The target is a DUF971 domain-containing protein from Pseudomonadota.

Target sequence: MENSSQVGRWSFRFDPDLTDKLYENTPLPNCDCTDCKNFSAAVDQAFSPPFAFLLRRLGIDKSKPAELCHYGTTGEPMPTNGWFHFVGHLDSGRDAWHQTGENTHFLDPEPFPGIRSIGFTTRLALVPDQFLAHPLVQLEFETVVPWVIPVPLA

Starting binder sequence: MSEEELELLEEVLEELIEVIEEYAKEEDKEVYIRRDIEEGIIIIRGAKLDEELIEELREIAEERGFEFEVEEKEGGIIIIIVRMPKRR

Computed backbone of the complex, before any changes:
């Protein structure tokens, strides 16, 4: 694995070609809710140019997050967090999930240009089957997705 | 939202988190918590929270005059939303 990078406090090795190939075989997210439809329509505005560039450099398809959690009001700018997987090894930097108690973990992310925050972790969740045979890093993000589709009538 | 209302909201969220932390310890369950205090949001993943815990959290928020909502998503993700009621 010849590619390496440092982003914020994290240093990692990664395989962008294999990651890209795995995403080619990954179906689009199967969520038809209004907030997810808006995300799909707004993805080019939701992710800042620096973040979109980071995703592309890692081999990640920005249209295929493993999870999206929308927690704002439908029809308004939507605060959203989620994560992506990529093939790699996290070599240094304190994991984004910080244990604060015996059974409790809080996210300790870093600011990132044009979105609220990012974090790298090996505490994986919702890993697609095609990724399971590979070493993985999880890229957590938080952003605000603009509302761009028609607002549902009450 | 006034600074006083934000302080009250923060106090409620901190109490809810403390109850969740004690629950996680007592039940030997791992919980992963994100929060957005200004939006009144707690997002939990890793373990299911039982109905009795959710009702305890609701009582804490509602006794202090806040509205309490919970959304359970696939993948074991729980979103708790605490809001000031709108004035009438």
């Amino acid at each position: 694995m010849e590619n390496s990078s440092q982003v914020g406090r994290w240093s990692f090795r990664f395989d962008p070609d294999l990651t890209d190939k795995l995403y080619e075989n990954t179906p689009l997210p199967n969520c038809d809710c209004t907030d997810c439809k808006n995300f799909s329509a707004a993805v080019d505005q939701a992710f800042s140019p620096p973040f979109a560039f980071l995703l592309r450099r890692l081999g990640i398809d920005k249209s295929k997050p493993a999870e999206l959690c929308h927690y704002g009001t439908t029809g308004e700018p939507m605060p959203t967090n989620g994560w992506f997987h990529f093939v790699g090894h996290l070599d240094s930097g304190r994991d984004a999930w910080h244990q604060t108690g015996e059974n409790t973990h809080f996210l300790d992310p870093e600011p990132f240009p044009g979105i609220r925050s990012i974090g790298f972790t090996t505490r994986l969740a919702l890993v697609p089957d095609q990724f399971l045979a590979h070493p993985l890093v999880q890229l957590e993000f938080e952003t605000v997705v603009p509302w761009v589709i028609p607002v549902p009538l009450a | 939202m006034s600074e006083e209302e934000l302080e009250l909201l923060e106090e409620v969220l901190e109490e809810l988190i403390e109850v969740i932390e004690e629950y996680a310890k007592e039940e030997d369950k791992e919980v992963y918590i994100r929060r957005d205090i200004e939006e009144g949001i707690i997002i939990i993943r890793g373990a299911k929270l039982d109905e009795e815990l959710i009702e305890e959290l609701r009582e804490i928020a509602e006794e202090r005059g806040f509205e309490f909502e919970v959304e359970e998503k696939e993948g074991g993700i729980i979103i708790i939303i605490v809001r000031m009621p709108k004035r009438r």

All structures and binding outcomes are computational predictions, and none has been measured.

## Variant 1

E30A+Y32E+R35D replaces binder Glu30, hydrogen-bonded to target Asn103 and His105, and two first-strand residues: Tyr32, against target Trp97, His105 and Arg123, and Arg35, against Phe106. The change greatly decreases predicted affinity. Glu32 pairs with Arg123 but leaves His105, while Ala30 and Asp35 barely reach the target. The salt bridge apparently cannot offset the lost packing and hydrogen bonds.

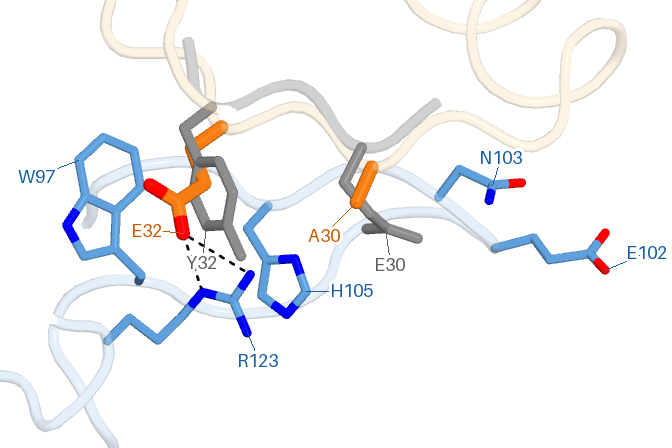
Y32E and E30A near target Trp97, Asn103, His105 and Arg123, with old side chains gray, new ones orange and target residues blue. Only one of the repeated predictions is pictured each time, with dashes for its possible hydrogen bonds; the text counts only contacts that most of the models share.

## Variant 2

E21D+K73R+M84L alters the binder's helical Glu21, against target Thr104; Lys73, against target Cys69; and the noncontacting Met84. The variant is predicted to perform worse than the starting design. Asp21 hydrogen-bonds to Thr104 and Arg73 to the His70 backbone, but lost packing on Cys69 may outweigh these gains.

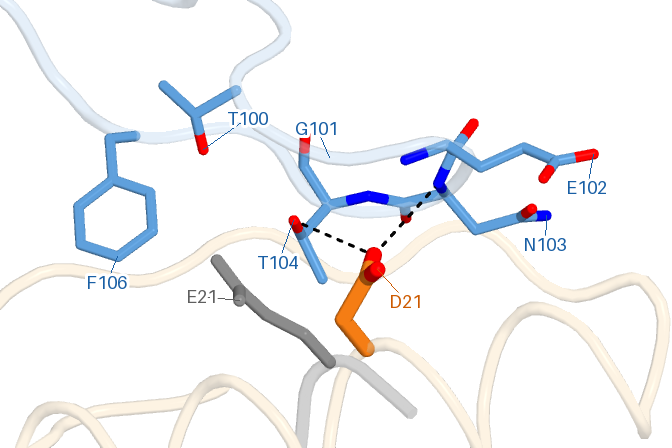
E21D near target Thr104 and Phe106.

## Variant 3

V31M+I33L changes binder residues that pair through their backbones with target Asn103 and His105 and cover Thr104 and Phe106. Modelled binding resembles that of the starting design. Met31 leaves Thr104, but the pairing survives and Leu33 extends it to Leu107, probably explaining the tolerance.

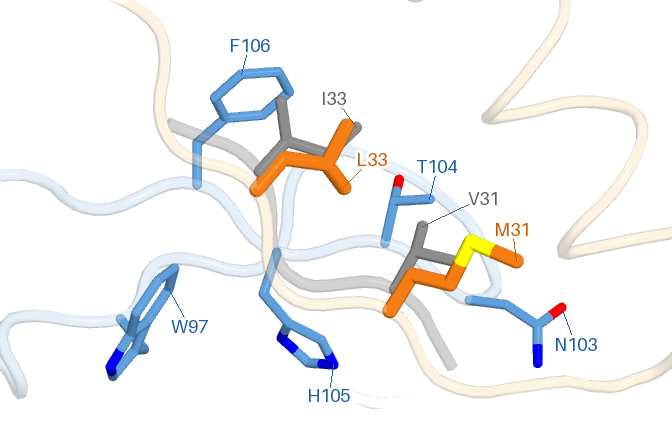
I33L and V31M beside target Thr104, His105 and Phe106.

## Variant 4

E21L+I43L replaces binder Glu21, on target Thr104, and second-strand Ile43, on target Tyr71. Predicted affinity falls sharply. Leu21 adds Phe106 and Leu43 keeps Tyr71, while binder Glu30 loses its Asn103 hydrogen bond and Ile33 leaves Thr104. The paired strand may be disturbed, though neither mutation is isolated.

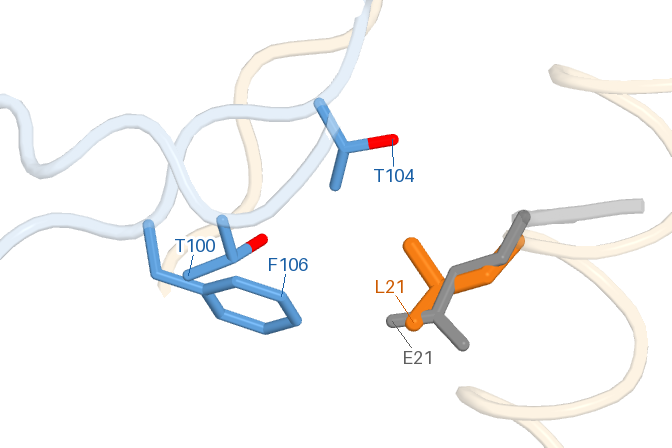
E21L near target Thr104 and Phe106.

## Variant 5

I17V+Y32S+I41K changes binder Ile17, on target Phe106; Tyr32, on target Trp97, His105 and Arg123; and Ile41, on target Tyr71. The variant is predicted to perform far worse than the starting design. No reliable pose emerges, perhaps because packing is compromised at several aromatic sites together.

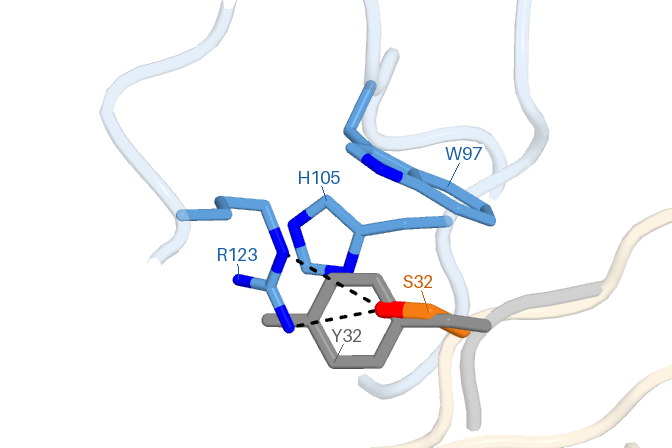
Y32S with target Trp97, His105 and Arg123.

## Variant 6

K25M+E30Y+R45L replaces binder Lys25, beside target Glu102; the hydrogen-bonding Glu30; and Arg45, which lies on target Trp83 and Trp97 and pairs with Glu140. Computed binding trails that of the starting design by far. Tyr30 packs on Asn103 and His105 without hydrogen bonding, a plausible cost, while Met25 and Leu45 only graze the target.

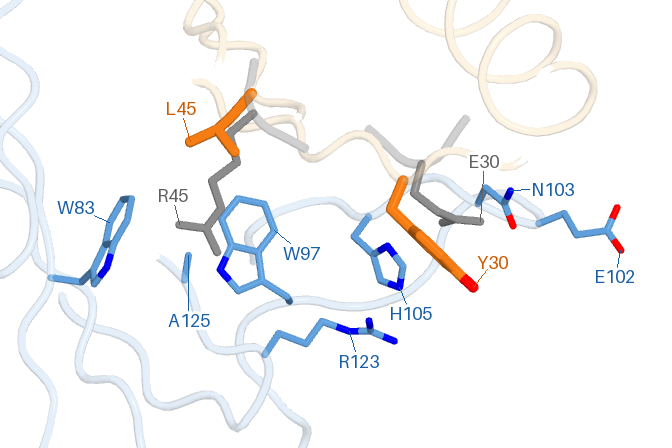
R45L and E30Y near target Trp83, Trp97, Asn103 and His105.

## Variant 7

E21D+D28G+D36L alters binder Glu21, on target Thr104; Asp28, hydrogen-bonded to target Asn103; and Asp36, touching target Tyr71 and Arg116. The change decreases predicted affinity. Asp21 again bonds to Thr104, Leu36 keeps Tyr71, and binder Glu39 takes over the Arg116 salt bridge. Losing the Asn103 hydrogen bonds from binder positions 28 and 30 may be responsible.

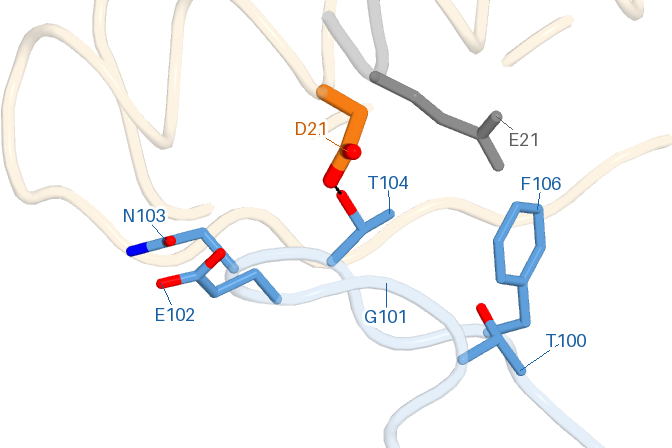
E21D beside target Asn103, Thr104 and Phe106.

## Variant 8

E21M+I41V changes binder Glu21, on target Thr104, and Ile41, on target Tyr71. The variant is predicted to outperform the starting design and becomes the best design so far. Met21 spans Thr104 and Phe106, Val41 retains Tyr71, and binder Ile43 gains Cys69. Leu21 also reached Phe106, so any advantage may lie in methionine's flexibility, which could add packing without disturbing the paired strand, or in the accompanying mutation.

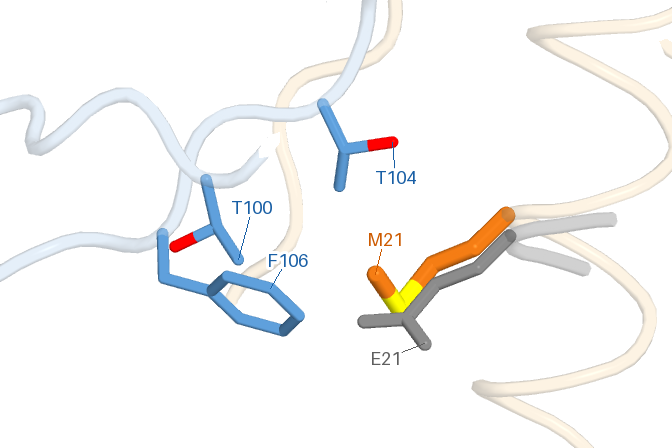
E21M near target Thr104 and Phe106.

## Variant 9

E30V+V31R+Y32K rewrites the binder segment contacting target Asn103 through His105, Trp97 and Arg123. Predicted binding falls far behind that of the best design so far. The pose is uncertain, but valine cannot make glutamate's side-chain hydrogen bonds, and the added positive charges may repel Arg123.

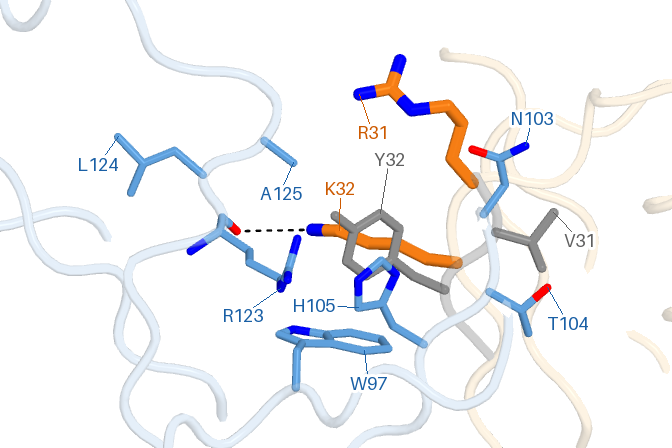
Y32K and V31R near target Trp97, His105 and Arg123.

## Variant 10

L8R+D36A+R45G replaces the binder's noncontacting Leu8; Asp36, bonded to target Tyr71 and Arg116 but near Glu142; and Arg45, contacting target Trp83, Trp97, Arg123, Ala125 and Glu140. The change increases predicted affinity and is carried forward alongside E21M+I41V. Arg8 makes no steady contact, Ala36 keeps Tyr71, and Gly45 scarcely touches the target. Binder Arg34 gains Trp83, and Glu39 pairs with Arg116. Relief of repulsion from Glu142 and room for Arg34 may contribute, although Leu36 and Leu45 appeared in poorer combinations.

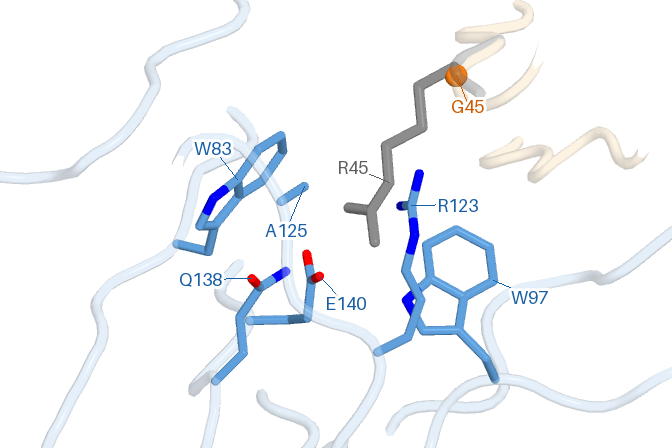
R45G near target Trp83, Trp97, Arg123 and Glu140.

## Variant 11

V31L+I43H changes binder Val31, on target Thr104, and Ile43, on target Cys69, Tyr71 and Asn81. The variant is expected to perform far worse than the best design so far. No dependable pose is found. Since position 31 accepted methionine, the more polar His43 is the likelier cause.

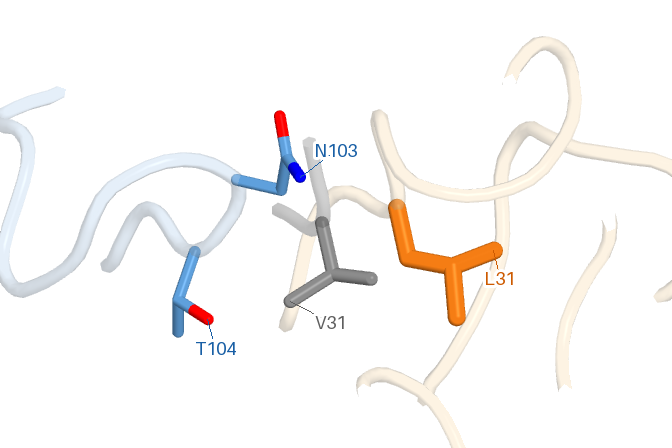
V31L beside target Asn103 and Thr104.

## Variant 12

D28N+G75Q alters binder loop residues that at this stage only brush target Asn103 and Leu126, respectively. Modelled binding resembles that of the best design so far, which is retained. Asn28 remains marginal and Gln75 rests on Leu126, suggesting that these peripheral contacts matter little.

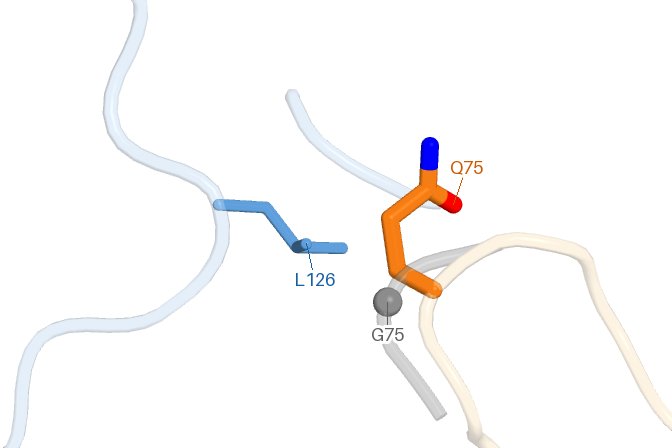
G75Q beside target Leu126.

## Variant 13

E30T+Y32T+I77Y replaces binder Glu30 and Tyr32, both contacting target His105, and fourth-strand Ile77, on target Glu67 and Trp83. Predicted affinity drops steeply. Thr30 loses the hydrogen bonds, Thr32 keeps only Trp97, and Tyr77 trades Trp83 for Cys69. The threonines are probably too short to enclose His105.

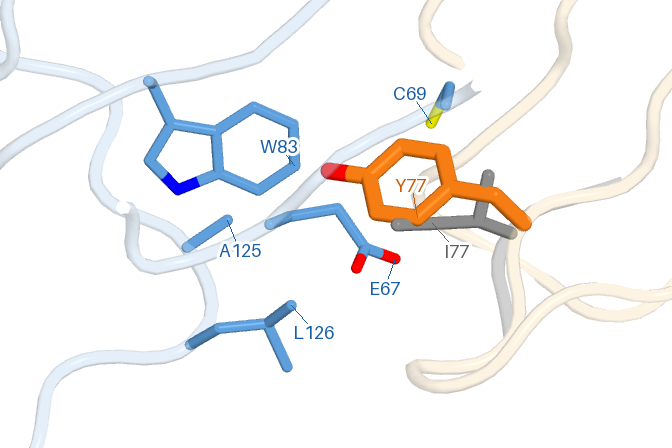
I77Y near target Glu67, Cys69 and Trp83.

## Variant 14

I33K+V41Q changes binder Ile33, on target Thr104 and Phe106, and Val41, on target Tyr71. The variant is predicted to perform far worse than the best design so far. It has no credible pose, plausibly because charged or polar groups are costly to bury against these rings.

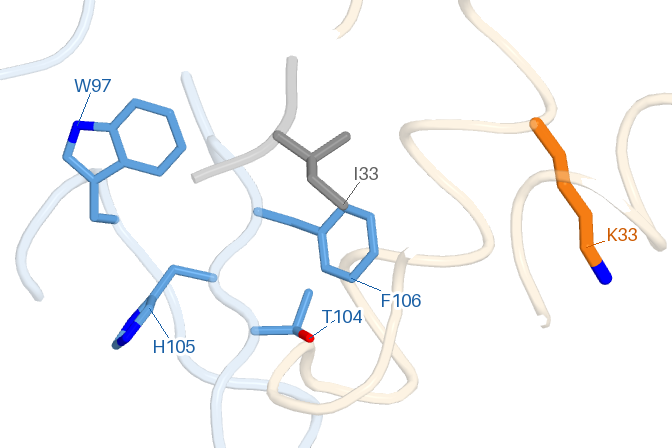
I33K, laid onto the earlier design's pose, near target Thr104 and Phe106.

## Variant 15

V31Y+R34N+R35I replaces binder Val31, on target Thr104; Arg35, on target Phe106; and Arg34, which contacts target Asn81, Trp83, Trp97, Leu107 and Glu140. Computed binding trails that of the best design so far by a wide margin. Tyr31 preserves backbone pairing and Ile35 keeps Phe106, but Asn34 retains only Leu107. Losing arginine's tryptophan packing and salt bridge is the likeliest explanation.

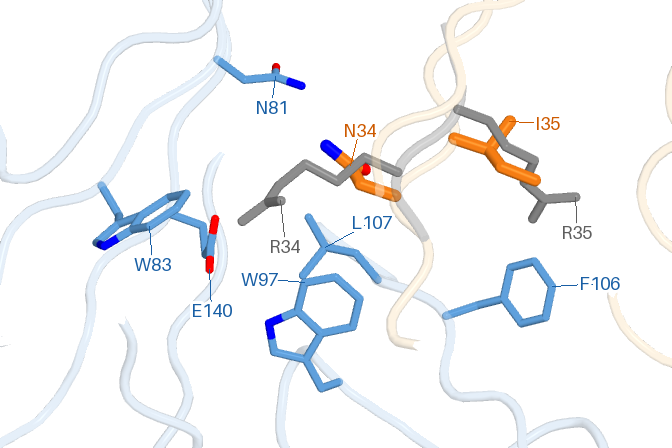
R34N and R35I near target Trp83, Trp97, Phe106 and Glu140.

## What the predictions favor

The best design overall is variant 10, carrying L8R+E21M+D36A+I41V+R45G.

Final binder sequence: MSEEELERLEEVLEELIEVIMEYAKEEDKEVYIRRAIEEGVIIIGGAKLDEELIEELREIAEERGFEFEVEEKEGGIIIIIVRMPKRR

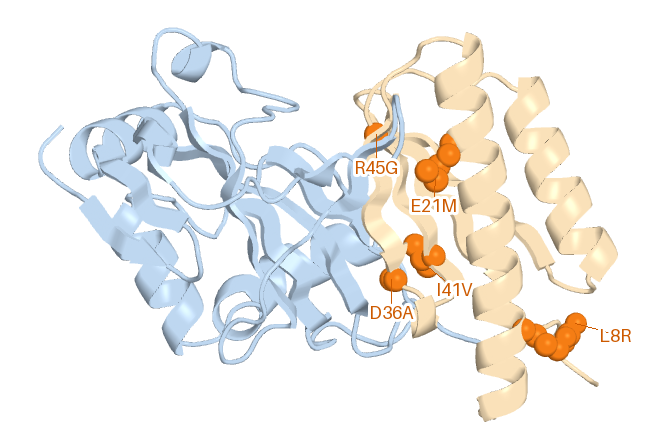
The final complex, with the target pale blue, the binder pale orange and side chains that differ from the start as orange spheres.

The predictions favor a binder strand whose residues 31 and 33 pair with the backbone of target Asn103, His105 and Leu107. Around it, they favor binder Glu30 hydrogen-bonding to target Asn103 and His105, aromatic Tyr32 against target Trp97, His105 and Arg123, and long, cationic Arg34 reaching the target's tryptophans and Glu140. Target Thr104 and Phe106 suit nonpolar side chains at binder positions 17, 21, 31 and 33, with methionine at 21. Target Tyr71 suits binder Ala36, Val41 and Ile43, while position 45 can be glycine.

The combinations to avoid are those that replace binder Glu30, Tyr32 or Arg34, shorten position 21 to aspartate, or put polar groups at 33, 41 or 43; even leucine at 43 is suspect. Because every variant combines mutations, these single-position preferences remain inferences.